The target is a DUF1653 domain-containing protein from Candidatus Mycosynbacter amalyticus: MKQTGEPPKLPTGPYRHYKGGMYTVTELACHSETLEWLVVYVSYKRKARGLPSVWVRPYEMFVETIEIDGMRQPRFAKINLENN

The starting binder is a nanobody, numbered sequentially along its chain: DVQLVESGGGLVNPGGSLRLSCAASGRTSSVGPMGWFRQAPGKEREFVVAITRGGNTLDAVSLEGRFTISRDNAKNTVYLQINSLRPEDTAVYYCASVPRYSFKPIDGEGGYAYWGQGTLVTVSS

This is the structural model for those sequences.
């Protein structure tokens, strides 16, 4: 029997990847074979080019903090259009 | 690089309960789902229950919900609560783990890269 909890909390909407790319998180999905949570997100750049633009990535990988030149920053940072 | 150590096995009366533990050490950041398998004398090793890092679980339907897994990621430890024990639950119980991000099904042995040495549970008849 599969028992899944609520999806991890992750606000939908626009995010910026640490390398500058723009994405929209649309939902979280549970992988039916592994029961791992995946973030479903859309690449602005690929969508604008008419390419397949929907990606998935493990939730923990999406939300992780990375270190570049001694600076800790999120791999993807939520963009708040109204500054909250 | 990853070591798994089970504990908590022993002799119990029918109808009793037992709690097994499995502590992971070493390169624990690479540990994904963790699970329990068991092997009764003369039988093939079989899947019991598994849990993801996020707390989602899968248990074997034949065990009628008597086996509950939980996980403490801070301690790199999973627990197996076995209730309403029966003589047919007598087996060596193995803890195992799936490498993180390997995308292997969690109910089959083939996805599990790290295995403990097992702990014996004996249910008296």
């Amino acid at each position: 029997m599969k028992q899944t909890g609520e999806p991890p909390k992750l606000p939908t909407g626009p995010y910026r990847h640490y390398k500058g790319g723009m994405y929209t998180v649309t939902e979280l999905a549970c992988h039916s074979e592994t029961l791992e949570w995946l973030v479903v997100y859309v690449s602005y750049k690929r969508k604008a080019r008419g390419l397949p633009s929907v990606w998935v990535r493990p939730y923990e990988m999406f939300v992780e903090t990375i270190e570049i030149d001694g600076m800790r920053q999120p791999r993807f940072a939520k963009i708040n259009l109204e500054n909250n | 690089d990853v070591q798994l150590v089970e504990s908590g096995g022993g002799l119990v009366n029918p109808g009793g309960s037992l709690r097994l533990s499995c502590a992971a050490s070493g390169r624990t950041s690479s540990v994904g789902p963790m699970g329990w398998f068991r092997q009764a004398p003369g039988k093939e090793r079989e899947f019991v229950v598994a849990i993801t890092r996020g707390g989602n679980t899968l248990d074997a339907v034949s065990l009628e919900g008597r086996f509950t897994i939980s996980r403490d990621n801070a301690k790199n430890t999973v627990y197996l609560q076995i209730n309403s024990l029966r003589p047919e639950d007598t087996a060596v119980y193995y803890c195992a783990s799936v490498p993180r991000y390997s995308f292997k099904p969690i109910d089959g042995e083939g996805g599990y890269a790290y295995w403990g040495q097992g702990t014996l549970v004996t249910v008296s008849s």

All structures and binding effects here come from computation rather than measurement.

The binder's D59, in CDR2, pairs backbone to backbone with target M1 and also hydrogen-bonds to that backbone through its side chain. Does D59V reduce affinity? Yes, predicted affinity decreases. The model no longer places the binder reliably. Valine cannot make the side-chain bond, and its branched, greasy shape may suit this spot poorly.

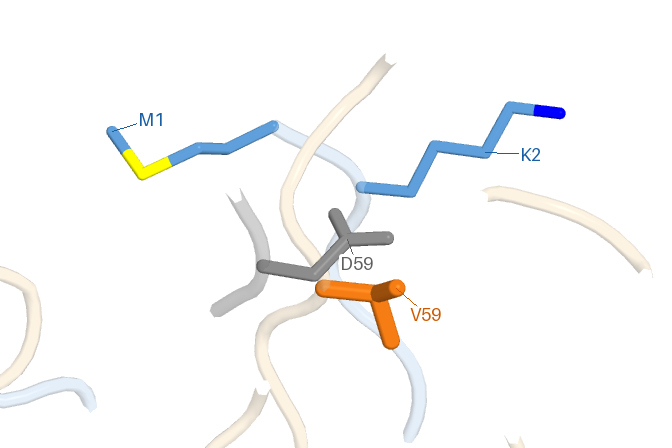
D59V beside target M1 and K2, with the old side chain gray, the new one orange and target residues blue. In every panel, a dashed line is a polar contact in that particular model; a bond that most other predictions lack is treated as absent in the text.

T52, also in CDR2, rests against target L35 and E36. What does T52Y do to recognition of the target? Predicted recognition suffers. No convincing bound arrangement emerges, perhaps because a tyrosine ring needs more room than this site offers.

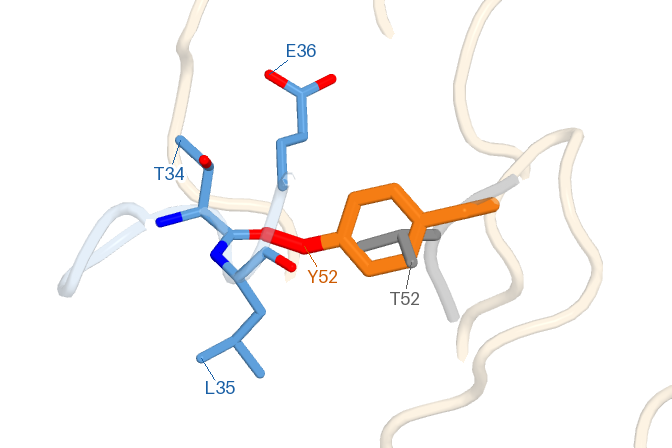
T52Y with target T34, L35 and E36.

Its neighbour R53 forms a salt bridge with target E60. Is R53Q a better binder, a worse one, or equivalent? Worse, by prediction. The binder's placement becomes uncertain. Glutamine is polar but neutral, so the likely cost is the lost charge pairing.

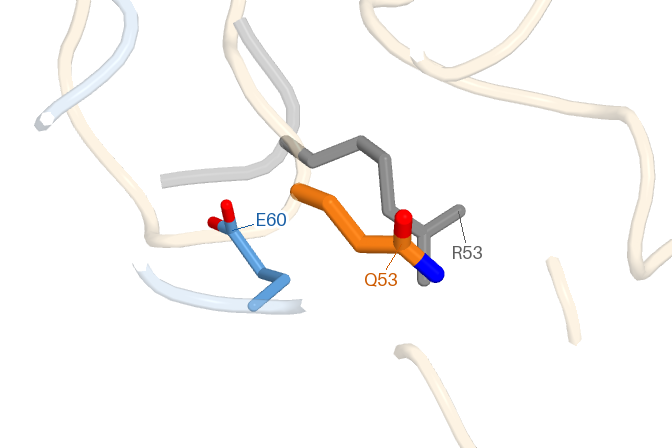
R53Q with target E60.

N56 in CDR2 lies against target T4 and L35 and hydrogen-bonds to the backbones of G5 and L35. How is binding affected by N56P? Negatively, in the model. No dependable complex results. Proline lacks the side-chain amide and restricts the loop, and either could matter.

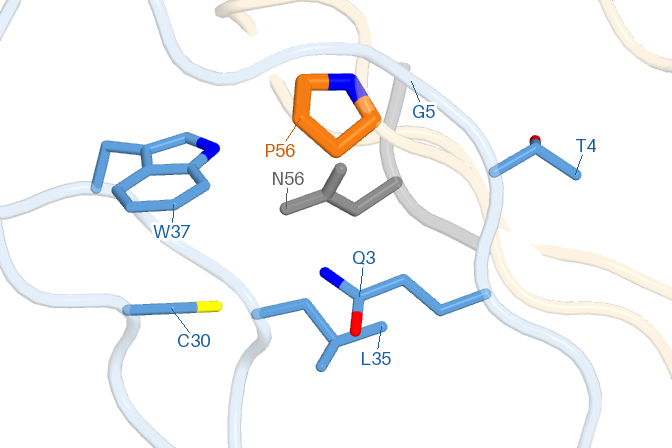
N56P among target Q3, T4, G5, C30, L35 and W37.

Return to binder D59 and its hydrogen bonds to target M1. Does D59K reduce affinity? No, predicted affinity seems steady. Lysine keeps the backbone pairing, and binder P33 gains contact with target E36. The negative charge thus seems dispensable, and valine's trouble may lie in its branching or lack of polarity. The starting sequence remains the working design.

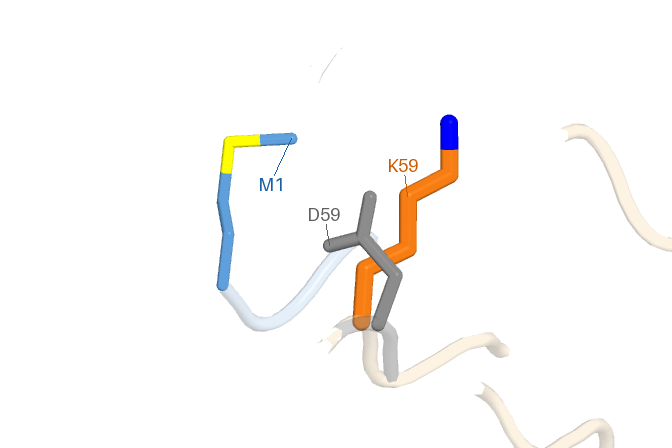
D59K with target M1.

T57 in CDR2 pairs its backbone with that of target Q3. What happens to recognition with T57V? It looks essentially the same in the prediction. The pairing survives, valine rests against Q3, and binder D59 gains a hydrogen bond to Q3. The backbone probably matters most here, and the mutation is not kept.

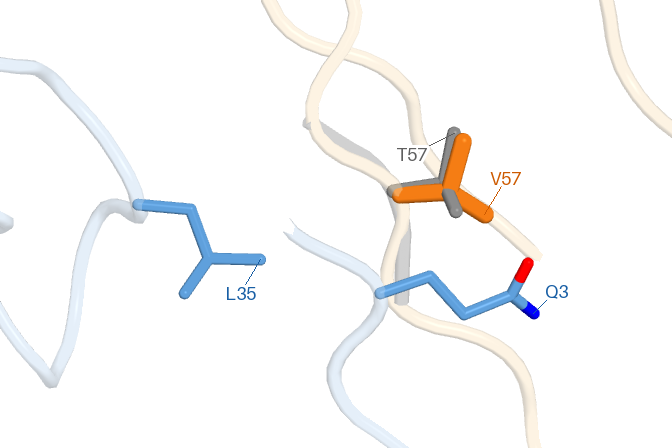
T57V with target Q3 and L35.

Recall that binder N56 touches target T4 and bonds to the backbones of G5 and L35. How would you rate N56L: better, worse or equivalent? It is a worse predicted binder. The model cannot settle on a complex. Since leucine is similar in size and lacks proline's rigidity, the missing amide hydrogen bonds are the simplest explanation for both results.

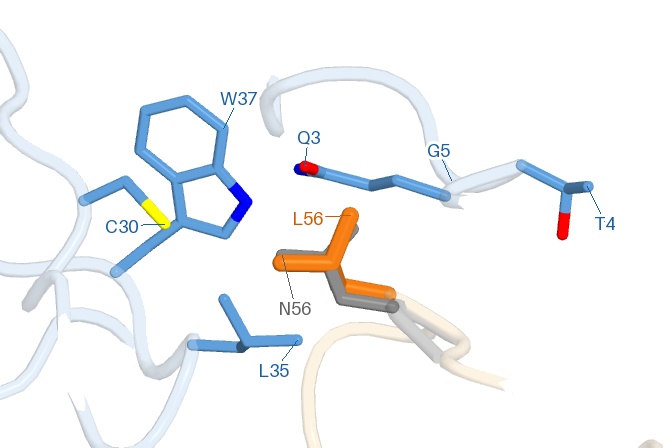
N56L among target Q3, T4, G5, C30, L35 and W37.

In CDR3, I106 makes a backbone hydrogen bond with target E33 and nestles against T34 and L35. How does binding respond to I106A? Negatively, the calculation suggests. The docking becomes unreliable. Alanine could still offer the backbone bond, which points to lost side-chain packing as the cause.

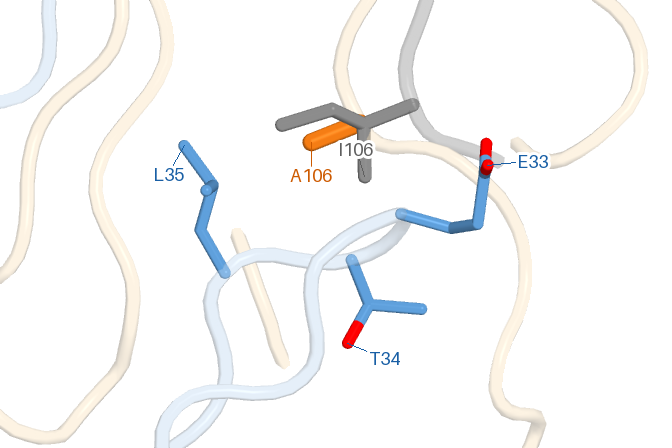
I106A with target E33, T34 and L35.

Consider again the salt bridge from binder R53 to target E60. Does R53F weaken affinity? Yes, computed affinity falls. There is no trustworthy structure to inspect, but aromatic bulk apparently cannot replace a positive charge.

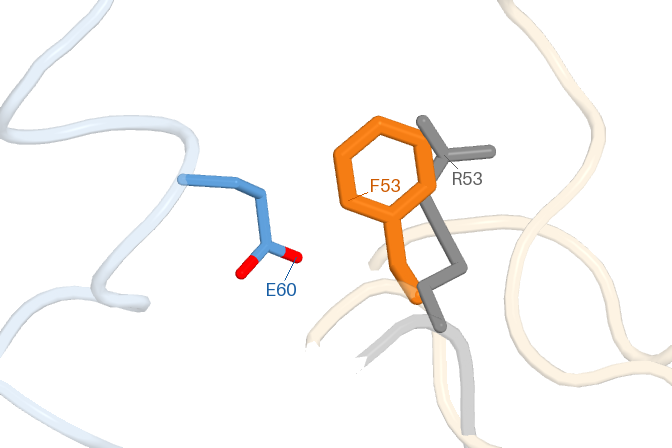
R53F with target E60.

G54 in CDR2 has no lasting contact with the target. Can you work out how G54F affects recognition? Predicted recognition improves. The new ring lies against target P8, W37, Y59 and E60, while binder F103 picks up target T34. Phenylalanine probably covers a largely nonpolar patch that glycine leaves empty. G54F joins the working design.

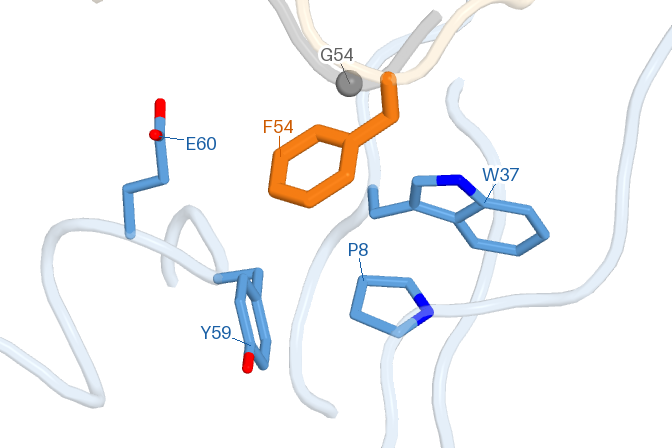
G54F among target P8, W37, Y59 and E60.

Further along CDR2, L58 leans on target M1 and K2. Is L58N better, worse or equivalent? It is a better binder in the model. Asparagine keeps the K2 contact and hydrogen-bonds to the M1 backbone, while binder D59 loses its side-chain bond there. Position 58 may be the better place from which to satisfy that backbone. L58N is carried forward with G54F.

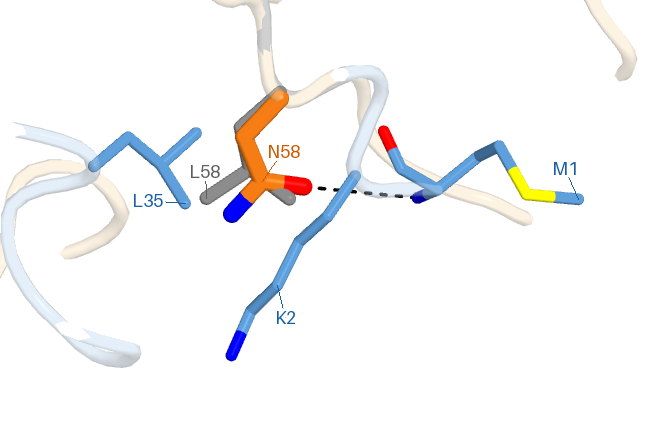
L58N with target M1, K2 and L35.

This step revisits binder T52, set against target L35 and E36. How is binding affected by T52I? Very negatively, by prediction. The binder loses any well-defined placement. Isoleucine keeps threonine's branching but, like tyrosine, is larger, suggesting a tight space. Loss of threonine's own hydroxyl may also contribute.

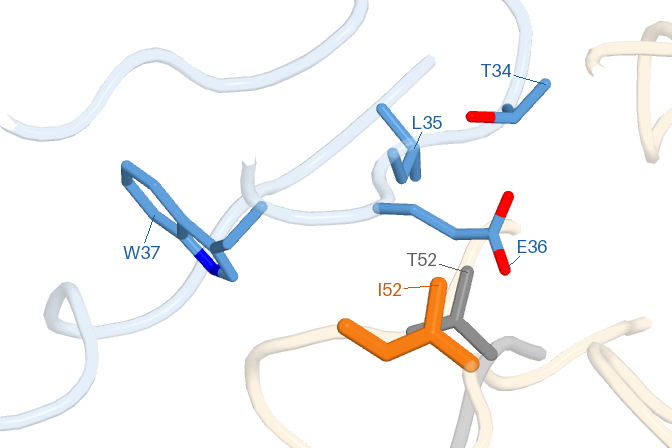
T52I with target T34, L35, E36 and W37.

V98 in CDR3 makes no consistent contact with the target. Does V98K reduce affinity? No, predicted affinity increases. Lysine makes no consistent contact either, so the contacts do not explain the gain. An effect on loop shape or a distant attraction to acidic target residues is only a guess. V98K enters the working design.

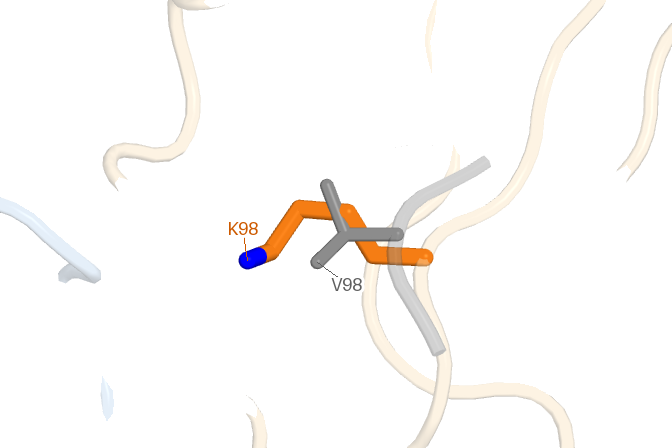
V98K, with no target residue near enough to be drawn.

P33 in CDR1 just grazes target E36. What would P33D mean for recognition? Modelled recognition suffers badly. The aspartate sits near the similarly charged E36, and binder D107 now lies close to target E33. Repulsion plausibly outweighs a regained bond from binder D59 to target M1, and losing proline's stiffness may add to the cost.

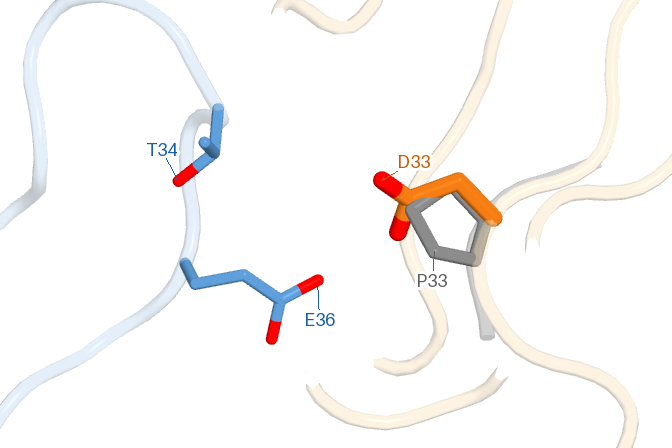
P33D with target T34 and E36.

In the working design, R53 both lies against target E60 and forms a salt bridge with it. What is your verdict on R53L: better, worse or equivalent? It is predicted to be a far worse binder. Leucine only brushes E60. Glutamine, phenylalanine and leucine differ widely but are all neutral, which strengthens the case for charge.

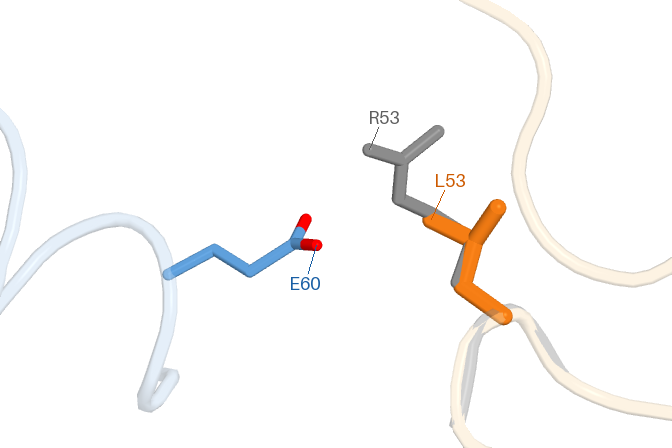
R53L with target E60.

Binder N58 bonds to the backbone of target M1 and touches K2. How does binding fare with the reversal N58L? It weakens in the prediction. Leucine again rests on M1 and K2, and binder D59 recovers its side-chain bond to M1. That trade seems not to repay the loss of asparagine's bond, so N58 stays.

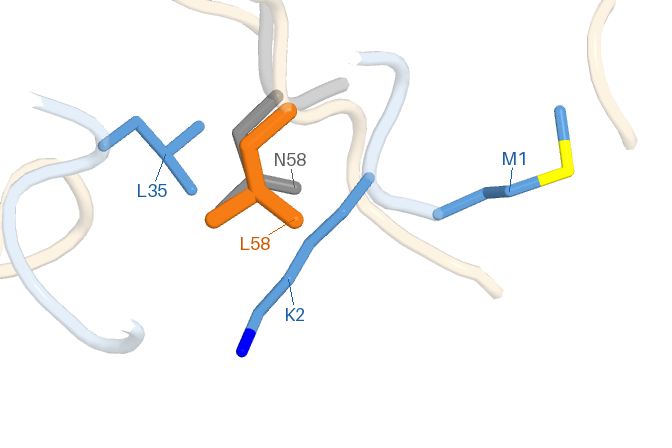
N58L with target M1, K2 and L35.

Y101 in CDR3 sits against target P58 and M61. Does Y101Q lower affinity? Yes, expected affinity drops. Glutamine keeps M61 but loses P58. Aromatic rings often pack well against proline, and a flexible amide is probably a poor substitute.

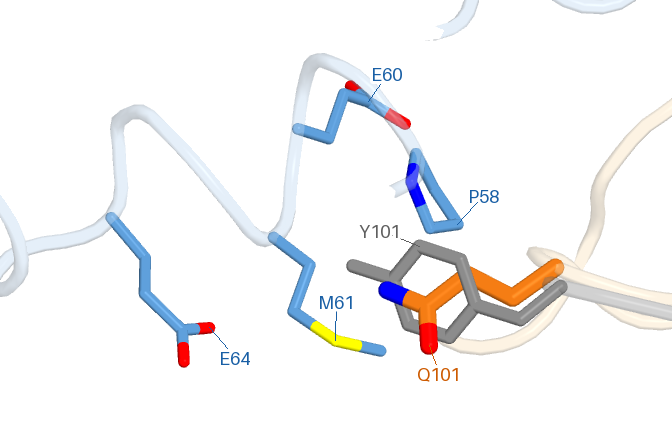
Y101Q with target P58, E60, M61 and E64.

The best design overall is G54F+L58N+V98K. It is predicted to bind far better than the start, with moderate confidence in its modelled interface.

Its sequence is: DVQLVESGGGLVNPGGSLRLSCAASGRTSSVGPMGWFRQAPGKEREFVVAITRFGNTNDAVSLEGRFTISRDNAKNTVYLQINSLRPEDTAVYYCASKPRYSFKPIDGEGGYAYWGQGTLVTVSS

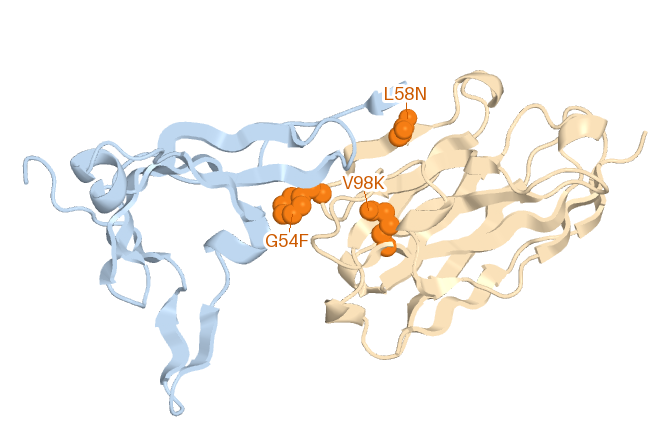
The whole final complex, with the target pale blue, the binder pale orange and the side chains of G54F+L58N+V98K as orange spheres.

So what does this target want from a binder? The predictions favor a CDR2 that follows the target's N-terminus, with binder positions 57 and 59 pairing their backbones with target Q3 and M1. These positions allow some variety: threonine or valine at 57, aspartate or lysine at 59. Asparagines at 56 and 58 supply hydrogen bonds to the target's backbone. The same loop does best with a small threonine at 52, a positive arginine at 53 facing target E60, and an aromatic ring at 54 against target P8, W37 and Y59.

In CDR3, the predictions favor tyrosine at 101 over target P58 and M61, a substantial hydrophobic side chain at 106 against target T34 and L35, and, for unclear reasons, lysine at 98. Binder R100, F103 and P105 also meet target E60, H31 and E33 respectively, though no step tests them.

The computed results argue against enlarging binder position 52, neutralising 53, removing the amide at 56 or 58, putting valine at 59, trimming the packing side chains at 101 and 106, or placing a negative charge at 33 beside the target's E36.